# Side-chain swaps in a minibinder against an Enterobacterales heme-binding protein

The target was a heme-binding protein from Enterobacterales, or possibly one domain of it.

Target sequence: MKRIISCAILFSSMLSFTSTASGILTEKNLSLELADKLAQSAIQACSANNYNVAVTVVDRAGIPLVIKRMDNAGPHTVEASQMKAFTALTTKNPTENVMKNAQANAGAANLRDIPGFLLLAGGVPVKSGEEVVGAIGVGGAPGGHLDQQCALTALEKVLTK

Starting binder sequence: MVILKQKGKREPLPDVPDDLDAVRRYMKSRGWSELAKYKDEDGKESLFFTADDSEVIRAYFED

Folding the sequences together gives this model.
Amino acid sequence: MKRIISCAILFSSMLSFTSTASGILTEKNLSLELADKLAQSAIQACSANNYNVAVTVVDRAGIPLVIKRMDNAGPHTVEASQMKAFTALTTKNPTENVMKNAQANAGAANLRDIPGFLLLAGGVPVKSGEEVVGAIGVGGAPGGHLDQQCALTALEKVLTK
Amino acid sequence: MVILKQKGKREPLPDVPDDLDAVRRYMKSRGWSELAKYKDEDGKESLFFTADDSEVIRAYFED
Repeated sequence: MKRIISCAILFSSMLSFTSTASGILTEKNLSLELADKLAQSAIQACSANNYNVAVTVVDRAGIPLVIKRMDNAGPHTVEASQMKAFTALTTKNPTENVMKNAQANAGAANLRDIPGFLLLAGGVPVKSGEEVVGAIGVGGAPGGHLDQQCALTALEKVLTK
Repeated sequence: MVILKQKGKREPLPDVPDDLDAVRRYMKSRGWSELAKYKDEDGKESLFFTADDSEVIRAYFED
């Protein structure tokens, strides 16, 4: 009698944790606080080389969390930074890789025609393990690889715990 | 020689062959995801990886 009651109580407690099938997802997402630090760090990295840039950080859904434009960044840089961030997020790849693949692979060539895509270097995903939780885009340096360098420097500096 | 830079600290990896694909295999075996390749103005290459908690790790080469 007493042994059966103890087993039933433990079994009942374990069964109360069956949730997950509600149709409500739980996903990791980039916070505003982290996005702001990333954008500021990317600006500082580019500014150290006298590049005038705009930086956009988007969340996992591709929605801008932070847009920062340096005082002398060209008028095109805000939109370019947004499109690079969106491209990196959606493809889950640095935009340099997306650009090179589109140039080398006929099956990928028309990615440039997707609304909101910009196949230029300077967009980098923000990951947690394998999960893309946001992305950063930089526009306005004298070449997309230099935009990307600013983004990578920011990620290395800020995402160190 | 392959150098791993993590949290500002460098760790030599003498048992990893001195090429990009060997570094990728090593980092993948650690469960780390490749983020980007960077090539500086001198042609020196480095790889950036993401660890489990969003930490960004850089691998590069020294002689």

All structures and effects reported here were computed with a structural model, so they are plausible predictions that have not been checked by measurement.

## Binder strands 4 and 5

The first mutant carried Thr50His, on binder strand 4. The starting design had no reliable placement on the target, so the contacts of Thr50 were unknown. The swap was predicted to destabilize the complex and was not kept. The mutant could not be placed either, which left no structural explanation.

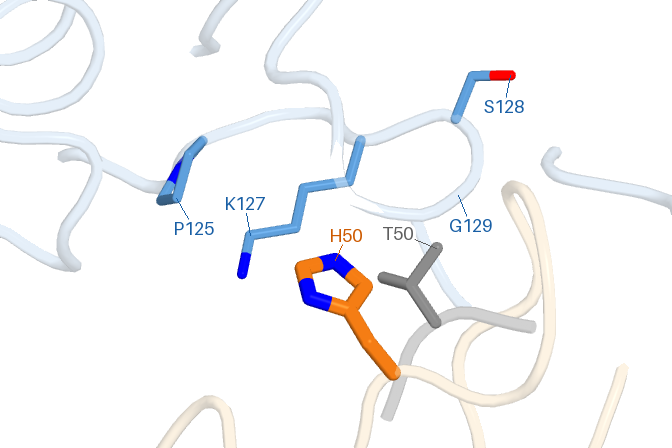
Thr50His with target Pro125, Lys127, Ser128 and Gly129, showing the old side chain in gray, the new one in orange and the target residues in blue. The close-ups each come from a single predicted structure, whose polar contacts are dashed; the text goes by what most predictions agree on, which may be fewer bonds.

Glu55Asp shortened an acidic side chain on strand 5 of the starting design, where its partners were likewise unknown. A less stable complex was predicted, and Glu55 stayed. The binding mode remained uncertain, so the loss could not be traced to any contact.

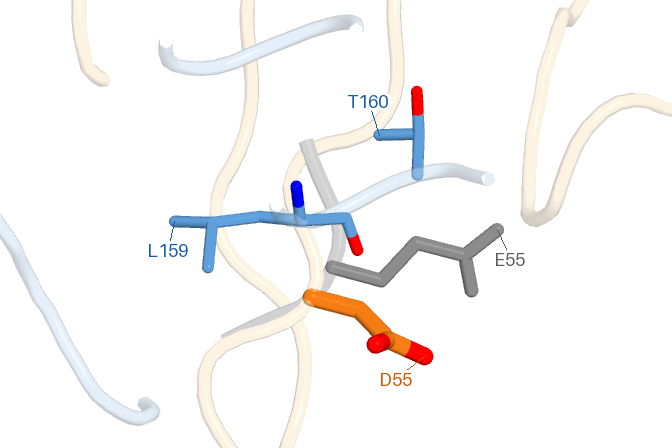
Glu55Asp with target Leu159 and Thr160.

## The face toward the target's C-terminal helix

Tyr38Gln replaced an aromatic residue on binder strand 3, also without assignable contacts, with a slimmer, flexible amide. This swap was predicted to stabilize the complex, and the mutant became the best design so far. The binder now took a well-defined position, with Gln38 hydrogen bonding to the backbone of target His145 and to Gln148 while resting against Gln149 and Leu152. Glutamine can both donate and accept hydrogen bonds, and it probably fitted this polar stretch of helix better than a bulky ring did.

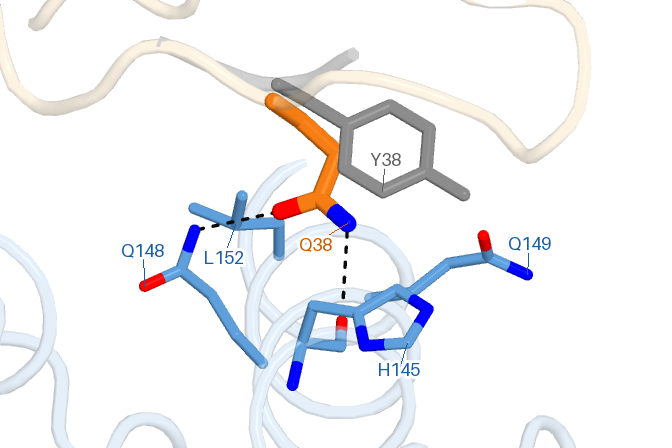
Tyr38Gln with target His145, Gln148, Gln149 and Leu152.

Val56Ala was made on strand 5 of the Gln38 design. Val56 had nestled against target Leu155, Glu156 and Leu159, and its backbone had hydrogen bonded to that of Leu159. The prediction was a strong destabilization, so valine was retained. The mutant had no dependable placement, which suggested that the nonpolar surface removed with valine's methyl groups had helped to anchor the binder.

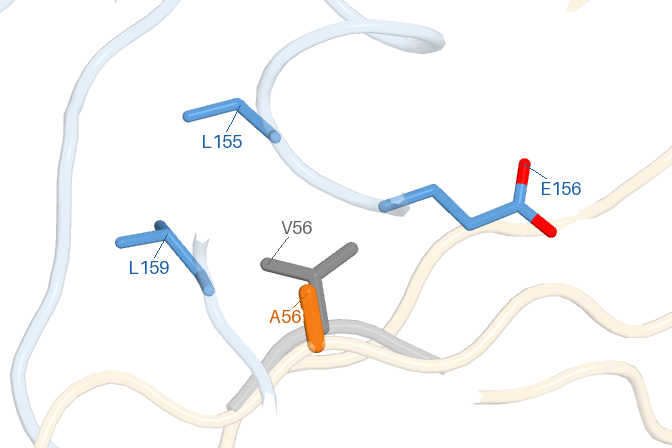
Val56Ala with target Leu155, Glu156 and Leu159.

Ala36Gln lengthened a strand 3 residue that had lain against target Leu152. Relative to the best design so far, it was predicted to destabilize the complex and was dropped. No new contacts could be assigned because the binder's position became uncertain. A small side chain may have let the strand approach Leu152 more closely than a long polar one could.

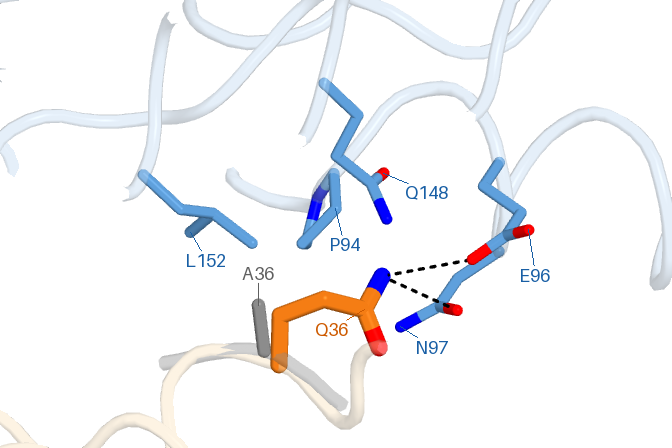
Ala36Gln with target Pro94, Glu96, Asn97, Gln148 and Leu152.

## Binder strands 4 and 5 and their connecting loop

Thr50Asn exchanged one small polar residue for another at a position that, in the Gln38 design, leaned on target Lys127. Predicted stability was essentially unchanged, and Thr50 was kept. Asn50 made the same contact. Elsewhere, the backbone of binder Lys7 gained hydrogen bonding to target Glu156, and binder Asp53 formed a main-chain bond with target Gly129. These additions brought no clear benefit, and the two side chains appeared to serve about equally well.

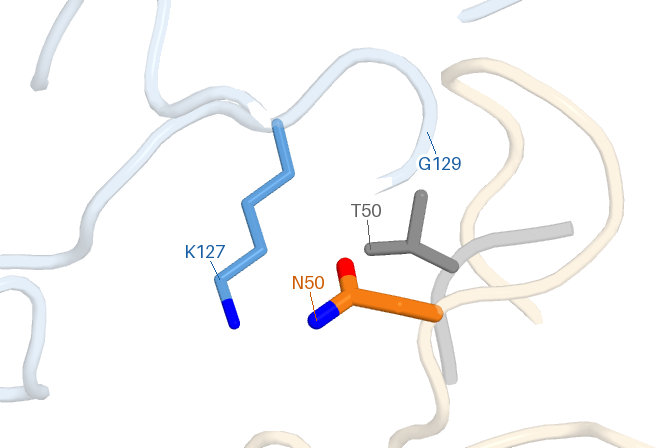
Thr50Asn with target Lys127 and Gly129.

Val56Phe put an aromatic ring where valine had met target Leu155, Glu156 and Leu159. The swap was predicted to destabilize the complex and was not carried forward. Phe56 touched the same residues and also Thr160, but lost the backbone hydrogen bond to Leu159. Binder Ala51 gained a backbone bond with target Gly129, and binder Ser54 reached Leu159. The ring may have displaced strand 5 at a cost that the added contacts did not repay.

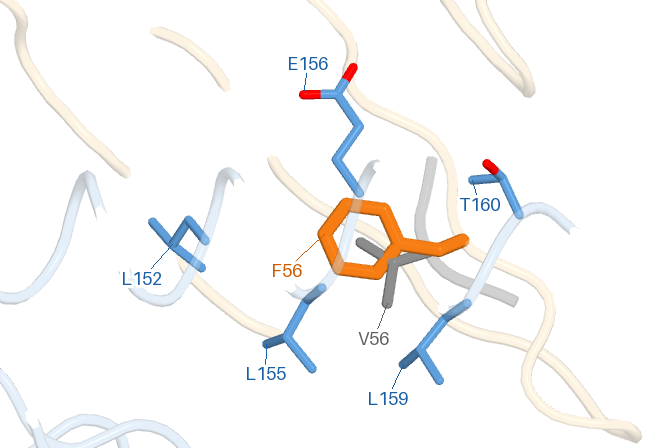
Val56Phe with target Leu152, Leu155, Glu156, Leu159 and Thr160.

Ala51Pro altered a strand 4 residue that had only grazed target Gly129. The complex was predicted to be far less stable, and the swap was discarded. The binder no longer settled into a defined position. Proline restricts the backbone and has no amide hydrogen to donate, so it probably distorted the strand near the target's Gly129 loop.

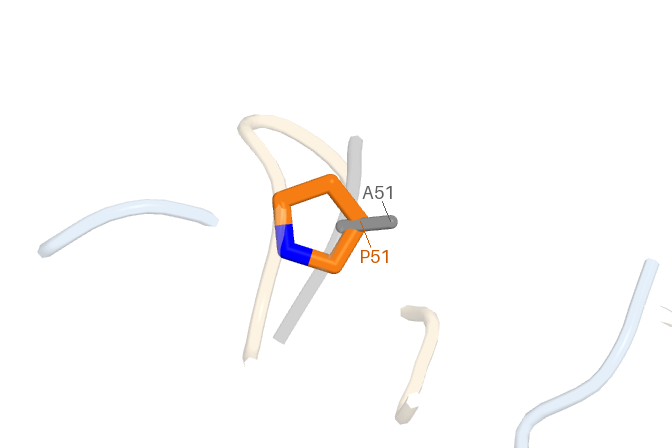
Ala51Pro, with no target residue near enough to be drawn.

Asp53Leu replaced a charged residue in the binder loop with a hydrophobic one. Asp53 had made only marginal contact with target Ser128 and Lys161. A large destabilization was predicted, and aspartate stayed. The mutant could not be placed reliably, and the slight original contacts did not explain so large an effect. Aspartate often supports tight turns, so its role may have been to shape the loop.

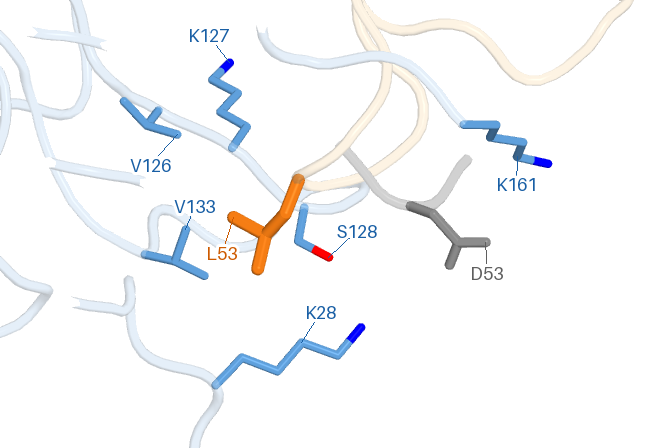
Asp53Leu laid onto the earlier design's pose, with target Lys28, Val126, Lys127, Ser128, Val133 and Lys161.

## The target helix and the Gly129 loop

Phe48Tyr added a hydroxyl to a strand 4 ring that had rested on target Leu152. It was predicted to stabilize the complex, and Tyr48 joined Gln38 in the best design so far. The ring kept its contact with Leu152 and now also hydrogen bonded to target Gln149. The gain most likely came from reaching a polar partner without giving up the existing packing.

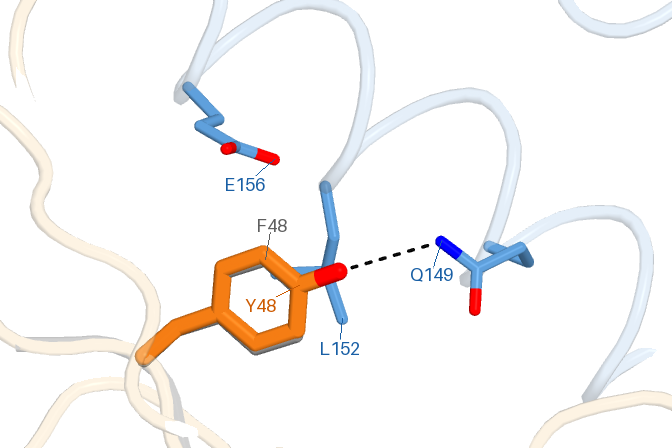
Phe48Tyr with target Gln149, Leu152 and Glu156.

Ala51Asn introduced a small amide where alanine still only brushed target Gly129. This mutant was predicted to stabilize the complex greatly and became the best design so far. Asn51 formed a backbone-to-backbone hydrogen bond with Gly129. The backbone of binder Asp52 bonded to target Ser128, and those of binder Gln6 and Lys7 bonded to target Glu156. Binder Thr50 and Arg58 drew away from target Lys127 and Glu156, respectively. Because the new bonds all used the binder's main chain, asparagine probably acted indirectly, by favoring a local conformation that seated the binder better.

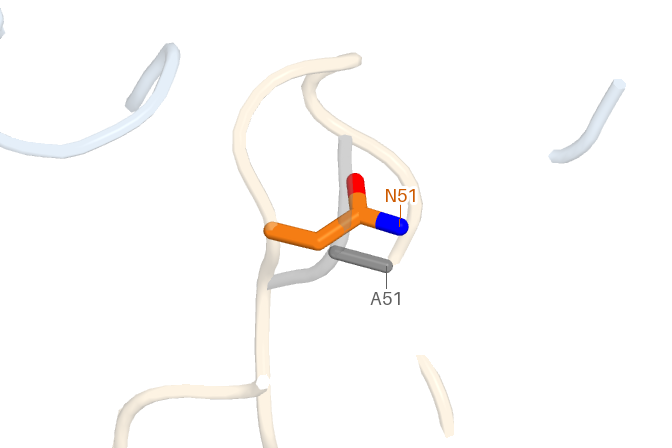
Ala51Asn, with no target residue close enough to be shown.

Val56Phe was then made in the design carrying Gln38, Tyr48 and Asn51, where valine still sat against target Leu155, Glu156 and Leu159. Here it was predicted to destabilize the complex severely, and it was rejected. Phe56 kept those contacts and the backbone bond to Leu159, and binder Leu35 reached target Lys127. However, binder Gln6 and Lys7 lost their recently gained bonds to Glu156, and binder Glu55 parted from target Thr160. The extra bulk seemed to have been accommodated at the expense of neighboring contacts.

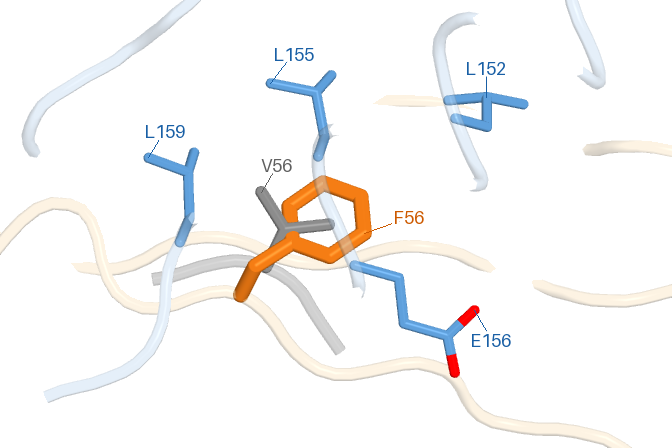
Val56Phe with target Leu152, Leu155, Glu156 and Leu159.

Asn51Leu placed a nonpolar side chain of similar size on the binder residue whose backbone bonded to target Gly129. Predicted stability fell, so Asn51 remained. Leu51 preserved that bond, and the contacts therefore did not explain the difference. Asparagine's polarity or backbone preferences may have better suited a position next to a loop.

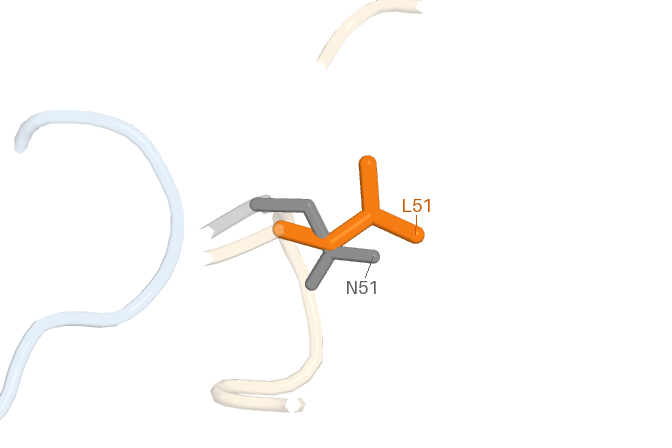
Asn51Leu, with no target residue within drawing range.

Val56Leu added a carbon and moved the branch point of the side chain lodged against target Leu155, Glu156 and Leu159. The swap was predicted to destabilize the complex strongly and was set aside. Leu56 still touched Leu155 and Glu156 but lost both the packing and the backbone bond with Leu159. As with phenylalanine, hydrogen bonds from binder Gln6 and Lys7 to Glu156 disappeared, along with the contact between binder Glu55 and target Thr160. New contacts from binder Leu35 to target Lys127 and from binder Arg58 to Glu156 did not compensate. Hydrophobicity alone was apparently insufficient, and valine's compact, strand-favoring shape probably mattered as well.

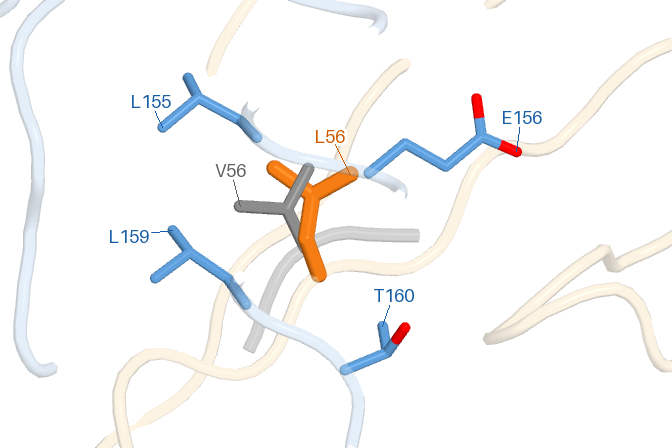
Val56Leu with target Leu155, Glu156, Leu159 and Thr160.

## The margins of the interface

Thr50Trp installed a large ring at a binder position that only skimmed target Lys127 in the best design so far. A destabilized complex was predicted, and threonine was kept. Trp50 lay against target Pro125 and Lys127, and binder Leu35 met target Leu152. However, binder Tyr48, Asn51 and Asp52 lost their respective hydrogen bonds to target Gln149, Gly129 and Ser128. Asp52 instead made a backbone bond with Gly129 and came close to the like charge of target Glu130. Making room for the ring probably shifted the strand and loop into a poorer arrangement.

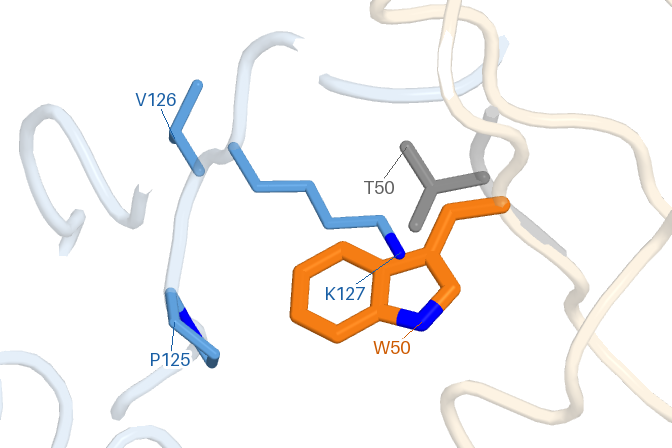
Thr50Trp with target Pro125, Val126 and Lys127.

Lys37Arg conserved the positive charge of a strand 3 residue that had made glancing contact with target Glu96 and Gln148. It was predicted neither to stabilize nor to destabilize the complex appreciably, and Lys37 stayed. Arg37 touched the same residues just as lightly, while binder Tyr48 gained a contact with target Glu156. The position was probably too peripheral for the choice of basic residue to matter.

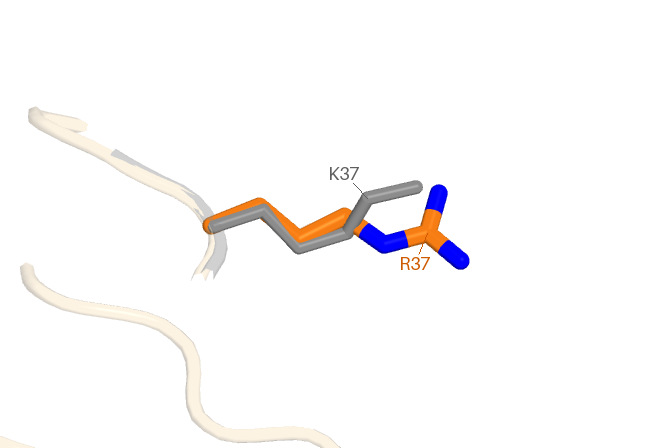
Lys37Arg, with no target residue near enough to appear.

## The whole interface

The best design overall combined Tyr38Gln, Phe48Tyr and Ala51Asn. It was predicted to form a far more stable complex than the starting design, with a confidently modelled interface.

Final binder sequence: MVILKQKGKREPLPDVPDDLDAVRRYMKSRGWSELAKQKDEDGKESLYFTNDDSEVIRAYFED

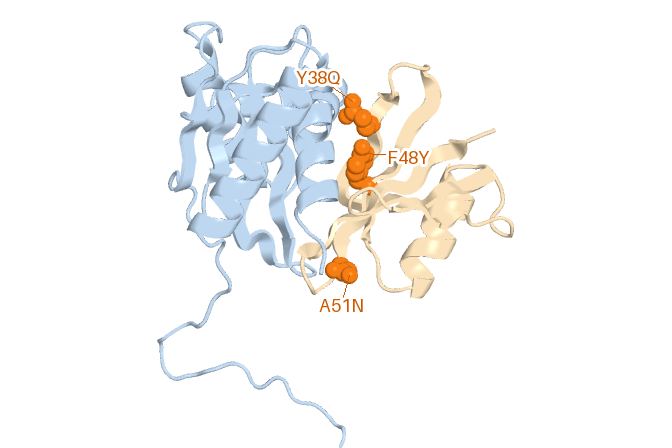
The whole final complex, with the target in pale blue, the binder in pale orange and the side chains that differ from the start as orange spheres.

The predictions favored a binder that matched the changing chemistry along the target's C-terminal helix. The polar stretch at His145, Gln148 and Gln149 was best served by hydrogen-bonding side chains, namely glutamine at binder position 38 and tyrosine at 48. Both also lay against target Leu152, as did a small alanine at 36. Farther along, target Leu155 and Leu159 favored valine at binder position 56 over alanine, leucine or phenylalanine. Binder Gln6, Lys7 and Glu55 supported this region through contacts with target Glu156, Thr160 and Lys161.

Along target Val124 to Gly129, binder Leu35 supplied nonpolar packing, while Asn51, Asp52 and Ser54 made hydrogen bonds involving the backbone. Here the predictions favored asparagine at 51, aspartate at 53 and a small polar residue, threonine or asparagine, at 50. They disfavored rings at 50, proline at 51, leucine at 51 or 53, glutamine at 36 and a shorter acid at 55. Overall, they favored side chains that left the surrounding hydrogen bonds intact over larger ones that gained packing at the expense of those bonds.